# Reading the interface of a minibinder against a DUF1353 protein

The starting design is a 93-residue minibinder with both strand and helical structure, and the model cannot place it on its target with any confidence. That target is a DUF1353 domain-containing protein from a viral metagenome.

Target sequence: MSSFTTPLHVSPMADGRNWELTRAFTYRIGSQYSNQYIRVPQGFVTDFASIPKLLTLLLPDWAKFNKSPVLHDYLYRTKKIMGEAITRKQADDIFLEAMMVSWKDYPKRYFVANIEYWAVRIAGWLAWKNNS

Starting binder sequence: DRLARREAPDGSTLEIFRDGARFHLLNDGIDVRLVLAPDGRLLSLDLRTPYPELAEAFREDAEAAFEAQGATDVVIEQSRDGDITTLHAERLD

Modelled complex:
Amino acid sequence: MSSFTTPLHVSPMADGRNWELTRAFTYRIGSQYSNQYIRVPQGFVTDFASIPKLLTLLLPDWAKFNKSPVLHDYLYRTKKIMGEAITRKQADDIFLEAMMVSWKDYPKRYFVANIEYWAVRIAGWLAWKNNS
Amino acid sequence: DRLARREAPDGSTLEIFRDGARFHLLNDGIDVRLVLAPDGRLLSLDLRTPYPELAEAFREDAEAAFEAQGATDVVIEQSRDGDITTLHAERLD
């Protein structure tokens, strides 16, 4: 379940580039009962720098505006889960899992999620490095 | 044959076929070509990059992906020509 029950709540900012998260959400890694979780707070500002823009233009409408890319950008910014440092691969693997959860009702999710996953494996290196 | 094609201003492309996808990403001097199966499995990866540490990371990623997919016949080749590292990774099965 994509942070399980609620849609993404974001507001575009006046600069035409950034978005602000207007409602916090929590992602639990592996299962809805996991004690490993990430809480993305209200007020988090993102321009989705960790996601190649080519993909946002090519994705079907049902794949747009979900929590997964917000979660991914958050992990790239914080580089930690519950105070423990993570690797870029761990962040990208969590992104893949979250996309599969977000799109559980869409048969083509495996194809779209893997395209996005490999795109961030390829293109996310500079975004990760620059968020030191 | 080709069902869809999109191109970004930097020349990056995504092409969708009945038998999979070809993704060509051009980013910051990095040239990556992926071939994916219809279910999203990695079939091949070709990388050209000035960053040897990136080539190493992609080699590890390709090896891990092929192992998770149960591939039993894999070719991985890496070389350097001047300041450019190239990586070819492909499952043959």

All structures and binding outcomes here are a model's in silico predictions, not measurements. Each variant is made from, and compared with, the best design so far, called the incumbent.

## 1. R6I

Binder R6, on the first strand, goes from a long, charged arginine to a branched, hydrophobic isoleucine. Without a reliable pose, the arginine has no contacts to assign.

The mutation is predicted to diminish binding and is dropped. The binder's placement is still uncertain, so contacts cannot explain the loss.

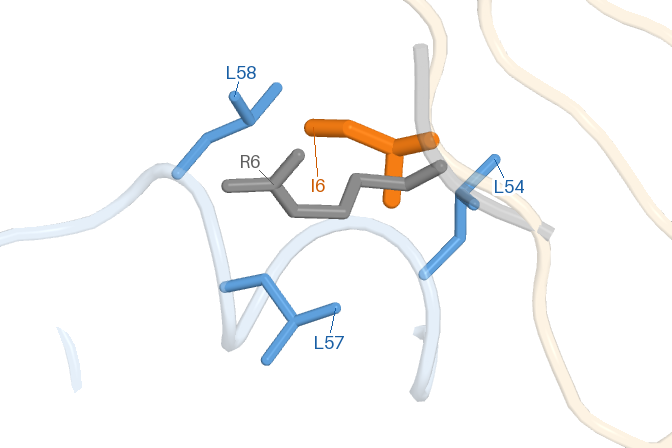
R6I with target L54, L57 and L58, showing the old side chain in gray, the new one in orange and target residues in blue. These views use one predicted model apiece and draw its polar contacts as dashes; a bond that most other predictions lack is treated as absent in the text.

## 2. A8I

Further along the same strand, binder A8 becomes isoleucine, adding hydrophobic bulk. The alanine has no defined target partner.

This variant is predicted to bind more weakly, and A8 stays. Isoleucine generally suits strands, but no dependable pose emerges to show what it does here.

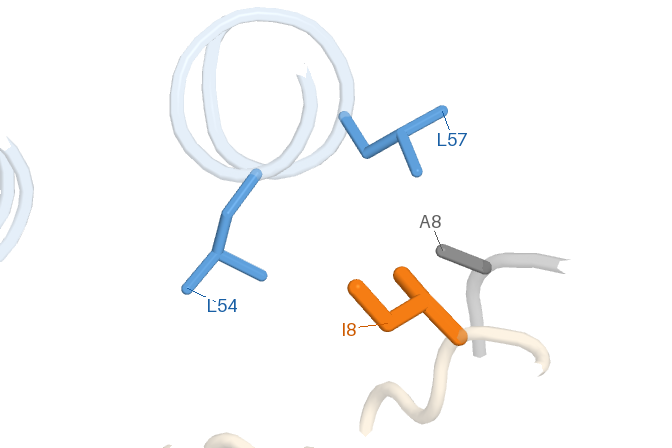
Binder mutation A8I, drawn with target L54 and L57.

## 3. L14H

On the second strand, binder L14, whose contacts are likewise undefined, is replaced by the more polar histidine.

Predicted affinity is lower, so the starting design remains the incumbent. Losing a hydrophobic side chain may be the cost, although the complex is too uncertain to confirm that.

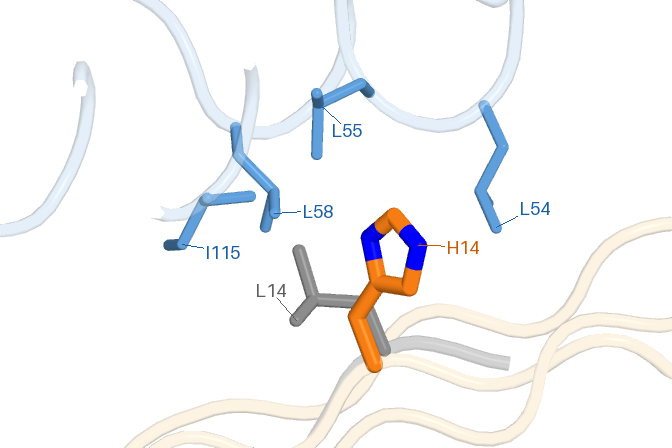
L14H on the binder, alongside target L54, L55, L58 and I115.

## 4. E7Q and L14M

Here binder E7 loses its charge by becoming glutamine, while L14 becomes the more flexible methionine. Neither original residue can be matched to a target contact.

By the model, the double mutant is less likely to bind, and neither change is kept. It still has no settled placement, and the effects of the two mutations cannot be separated.

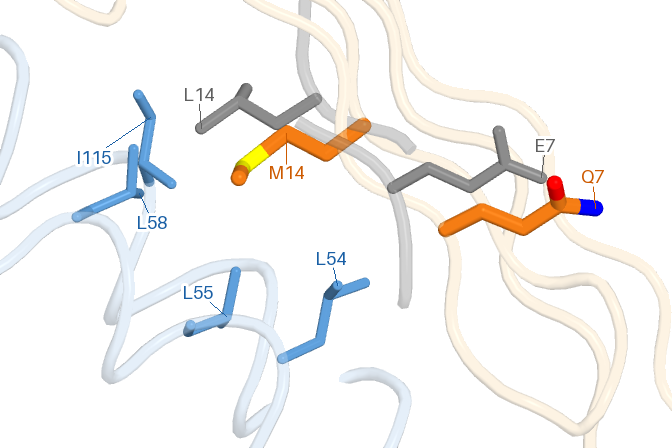
Binder mutations L14M and E7Q, with target L54, L55, L58 and I115.

## 5. F58L

Binder F58, in the first helix, trades its aromatic ring for a smaller leucine. What the phenylalanine touches is unknown.

The variant is predicted to bind far more tightly and becomes the incumbent. There is now a credible pose, in which binder L58 rests against target W118, R121 and I122, all on a helix. Both side chains are hydrophobic, so shape is the likely difference: leucine may fit where the rigid ring keeps the surfaces from closing together.

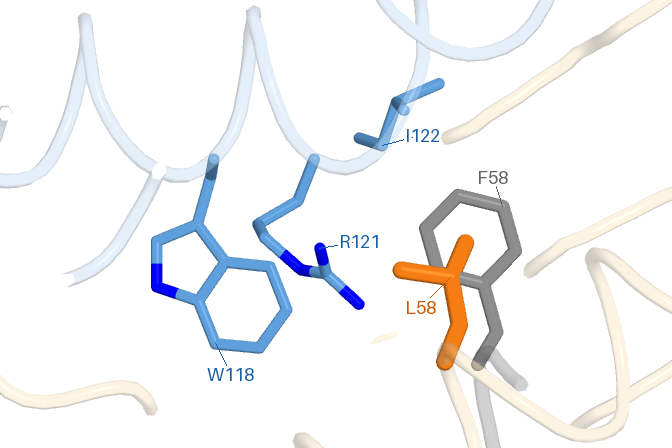
F58L in the binder, with target W118, R121 and I122.

## 6. A57G

The neighboring binder residue, A57, only grazes target R121. Glycine removes its methyl group.

Predicted affinity is essentially unchanged, and the incumbent stands. G57 makes no lasting contact with the target, which suggests that the methyl contributes little.

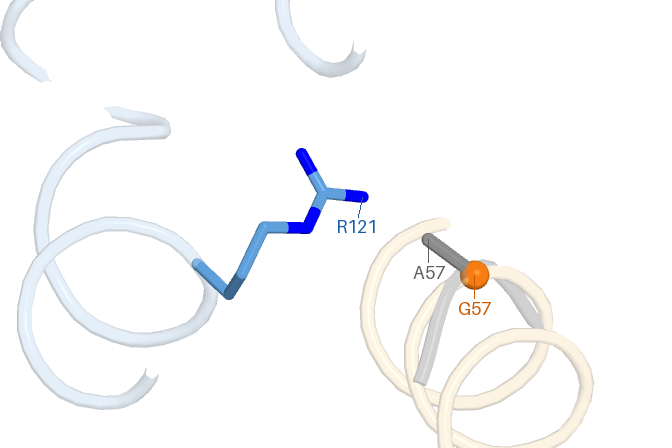
Binder mutation A57G beside target R121.

## 7. P38N

Binder P38 sits in a loop, in marginal contact with target F111. Asparagine makes the position more polar and frees its backbone.

The model finds binding about as likely as before, so P38 is retained. N38 also just brushes F111, as would suit a position on the rim of the interface.

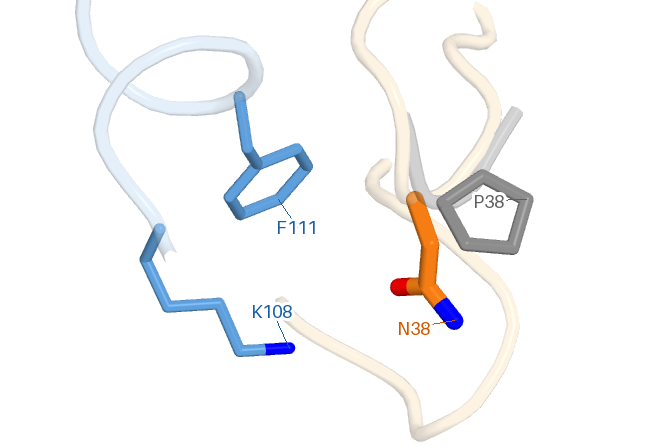
P38N on the binder, shown with target K108 and F111.

## 8. A21T and L54V

Binder A21, on the third strand, lies against target F111 and becomes threonine. Binder L54, in the first helix, skims target R88, R121 and I122 and becomes valine.

Together they are predicted to diminish binding, and both are discarded. T21 still meets F111, and V54 now leans on target W125. Binder N27 gains contact with target A123, while binder D28 loses target L126. Threonine may be too large or polar beside F111, or valine may suit the helix poorly; this variant cannot tell which.

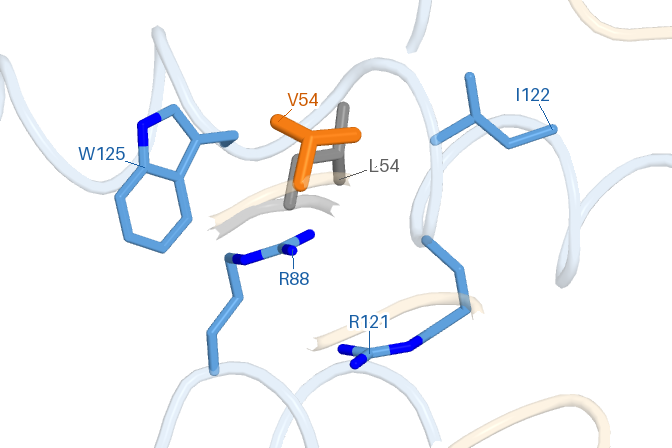
The binder's L54V mutation, with target R88, R121, I122 and W125.

## 9. L54Q

Binder L54, with its light contacts to target R88, R121 and I122, now changes alone, to glutamine.

There is no appreciable change in predicted binding, and leucine stays. Q54 hydrogen-bonds to the backbone of target I122, but packing is reshuffled elsewhere: for example, binder L36 gains target N114, while binder L25 and D28 lose target I122 and L126, respectively. The gains and losses plausibly cancel.

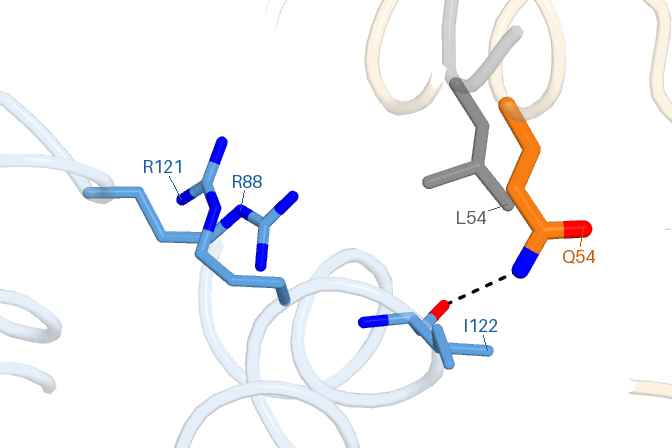
Binder mutation L54Q, with target R88, R121 and I122.

## 10. A57E

Binder A57, just within reach of target R121, is replaced by the longer, negatively charged glutamate.

This is predicted to boost binding, and A57E joins F58L in the incumbent. E57 forms salt bridges with target R88 and R121 and a hydrogen bond to W125. Charge complementarity is the likely reason. It also fits the neutral result with glycine, since neither glycine nor alanine can pair with these arginines.

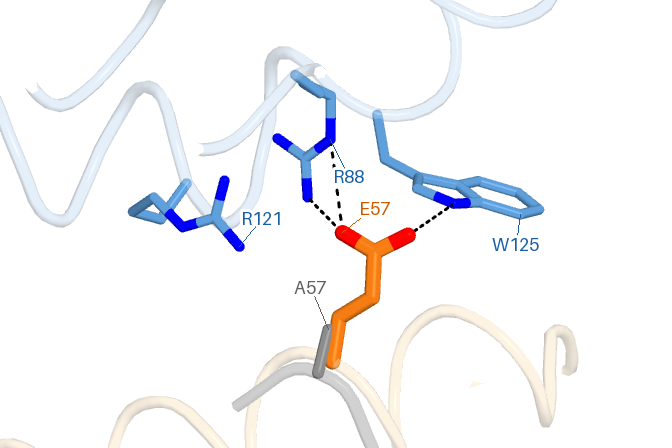
A57E in the binder, with target R88, R121 and W125.

## 11. Y51W

Binder Y51, in a loop, sits against target W125 and L126. Tryptophan gives it a larger ring system.

Predicted affinity stays level, so Y51 is kept. W51 covers the same target residues, suggesting that tyrosine already supplies enough aromatic surface. Elsewhere, binder R6, P9 and D10 pick up contacts and binder L25 loses target I122, with no evident net benefit.

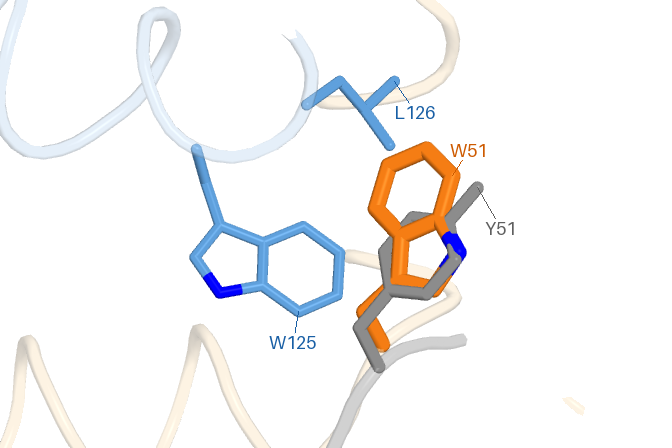
Binder mutation Y51W next to target W125 and L126.

## 12. V32L

On the fourth strand, binder V32 contacts target I122. Leucine extends it by a carbon.

The variant is predicted to bind about as tightly as the incumbent and is not adopted. L32 reaches target W118 as well as I122, and binder R6, P9 and D10 again gain contacts. However, binder L34 loses I122 and binder D28 loses target L126, so the added bulk may simply redistribute packing.

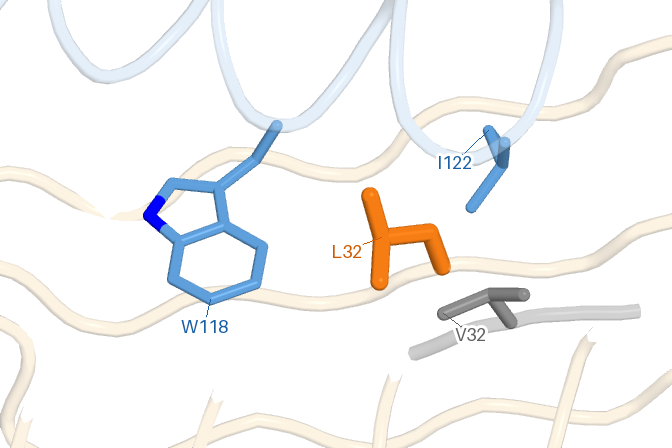
V32L on the binder, with target W118 and I122.

## 13. I16L

Binder I16, on the second strand, rests on target F111. Leucine keeps the size but moves the branch point.

The swap makes little difference to predicted binding, and I16 remains. L16 holds the F111 contact, although binder L14 slips off target I115. Either aliphatic shape appears acceptable here.

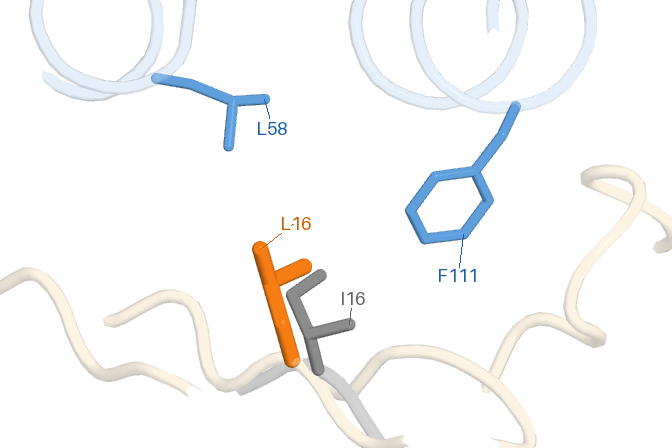
Binder mutation I16L, drawn with target L58 and F111.

## 14. D28T and L36Y

Binder D28, a loop residue touching target L126, becomes threonine. Binder L36, on the fourth strand against target I115, becomes tyrosine.

Predicted affinity is far lower, and the pair is rejected. T28 has no persistent target contact. Y36 lies against target N114, I115 and W118 and hydrogen-bonds to the N114 backbone. Around it, binder A21 moves from target F111 to I115 and binder I16 gains target L58, while binder L14 and L25 lose target I115 and I122, respectively.

The large ring may disrupt the fit of neighboring strands, but D28T could share or carry the blame. A well-connected new side chain does not guarantee a better predicted interface.

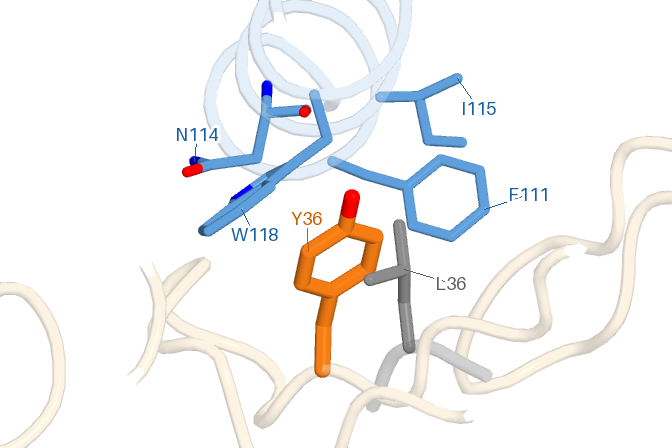
The binder's L36Y mutation, with target F111, N114, I115 and W118.

## 15. H24W

Binder H24, on the third strand, makes no consistent contact with the target. It is changed to tryptophan.

Binding is neither more nor less likely, by the model, and the incumbent is unchanged. W24 only brushes target L54, and binder L14 loses target I115. Strand side chains alternate between faces, so this one probably points away from the main interface.

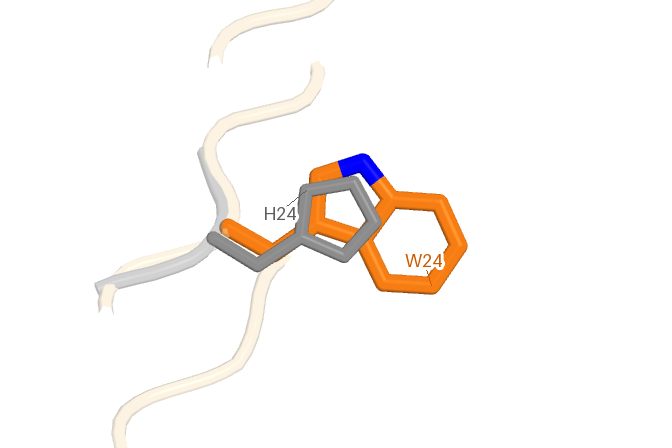
Binder mutation H24W, with no target residue near enough to be drawn.

## 16. R6Y and V32A

Binder R6, which lies against target L58 in the incumbent, becomes tyrosine. Binder V32, touching target I122, shrinks to alanine.

The pair is predicted to bind more tightly, and both mutations enter the incumbent. Y6 spreads across target L54, L57 and L58, while A32 keeps the I122 contact. The gain comes despite binder L45 losing target W118 and binder E57 losing its hydrogen bond to target W125.

A broad ring covering this leucine patch is a plausible explanation, but neither mutation is tested alone. R6I lowers predicted affinity in the starting design, so hydrophobicity by itself may not suffice, though that background is different.

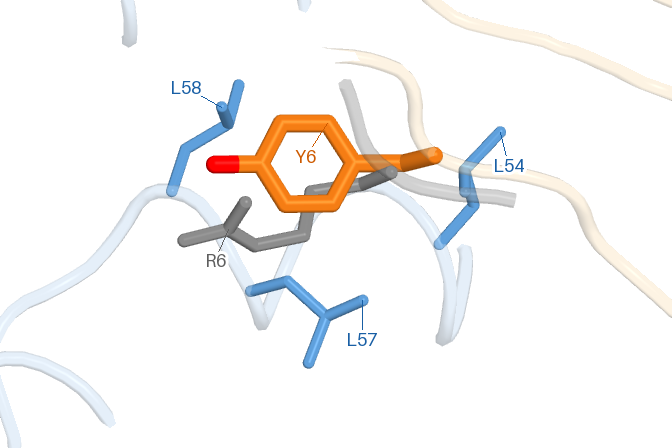
The binder's R6Y mutation, with target L54, L57 and L58.

## 17. A21E

Binder A21, whose methyl sits against target F111, is replaced by glutamate.

The model makes this variant less likely to bind, so alanine stays. E21 finds no stable partner and the binder shifts on the target. Binder F23 gains target F111 and binder L36 gains target N114, but binder Y6 loses target L57 and binder L14 loses target L58 and I115.

A long, charged side chain probably fits poorly against the phenyl ring. The A21T result is consistent with a preference for something small and nonpolar, although it includes a second mutation.

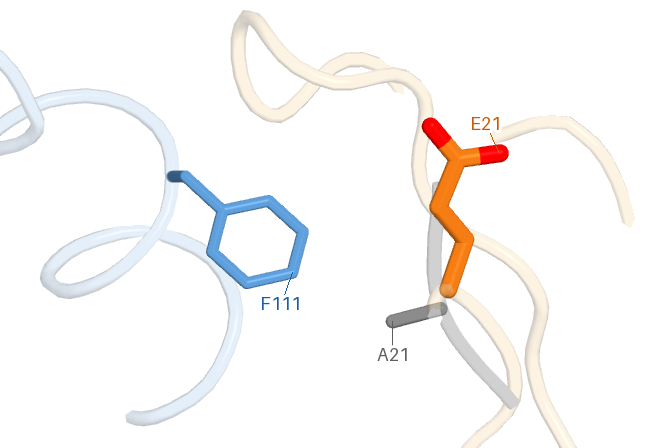
Binder mutation A21E beside target F111.

## What the predictions favor

The best design overall is variant 16, carrying R6Y, V32A, A57E and F58L. It is predicted to bind far more tightly than the start, with a confidently modelled interface.

Its sequence: DRLARYEAPDGSTLEIFRDGARFHLLNDGIDARLVLAPDGRLLSLDLRTPYPELAEELREDAEAAFEAQGATDVVIEQSRDGDITTLHAERLD

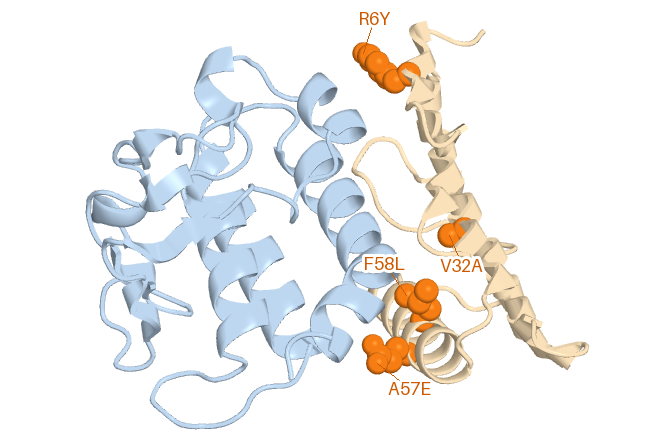
The whole final complex, with the target in pale blue, the binder in pale orange and side chains that differ from the start as orange spheres.

The predictions favor a closely fitted, largely hydrophobic face along the target helix running through F111, I115, W118, I122 and W125. Binder I16 and A21 meet F111; L14, F23 and L36 cover I115; and L25, A32, L34 and L58 surround I122. Target W118 is held by binder L34, L42, L58, D61 and A65, and target W125 by binder Y51, E53 and L54. Many of these positions are never varied, so their roles rest on the modelled structure alone.

The clearest preferences are leucine over phenylalanine at binder position 58 and glutamate at 57, facing target R88 and R121. Binder D61 extends that charge pairing to target K89 and R121. Tyrosine at binder position 6, over the target's leucine patch, is favored in combination with alanine at 32. Position 16 accepts isoleucine or leucine, and 51 accepts tyrosine or tryptophan.

The predictions argue against a negative charge at binder position 21 and against combining D28T with L36Y. More tentatively, they favor leaving binder L14 alone and avoiding isoleucine at 6 and 8. Overall, they favor compact nonpolar side chains against the middle of the target helix, aromatic rings at the edges, and acidic residues opposite the target's basic patch.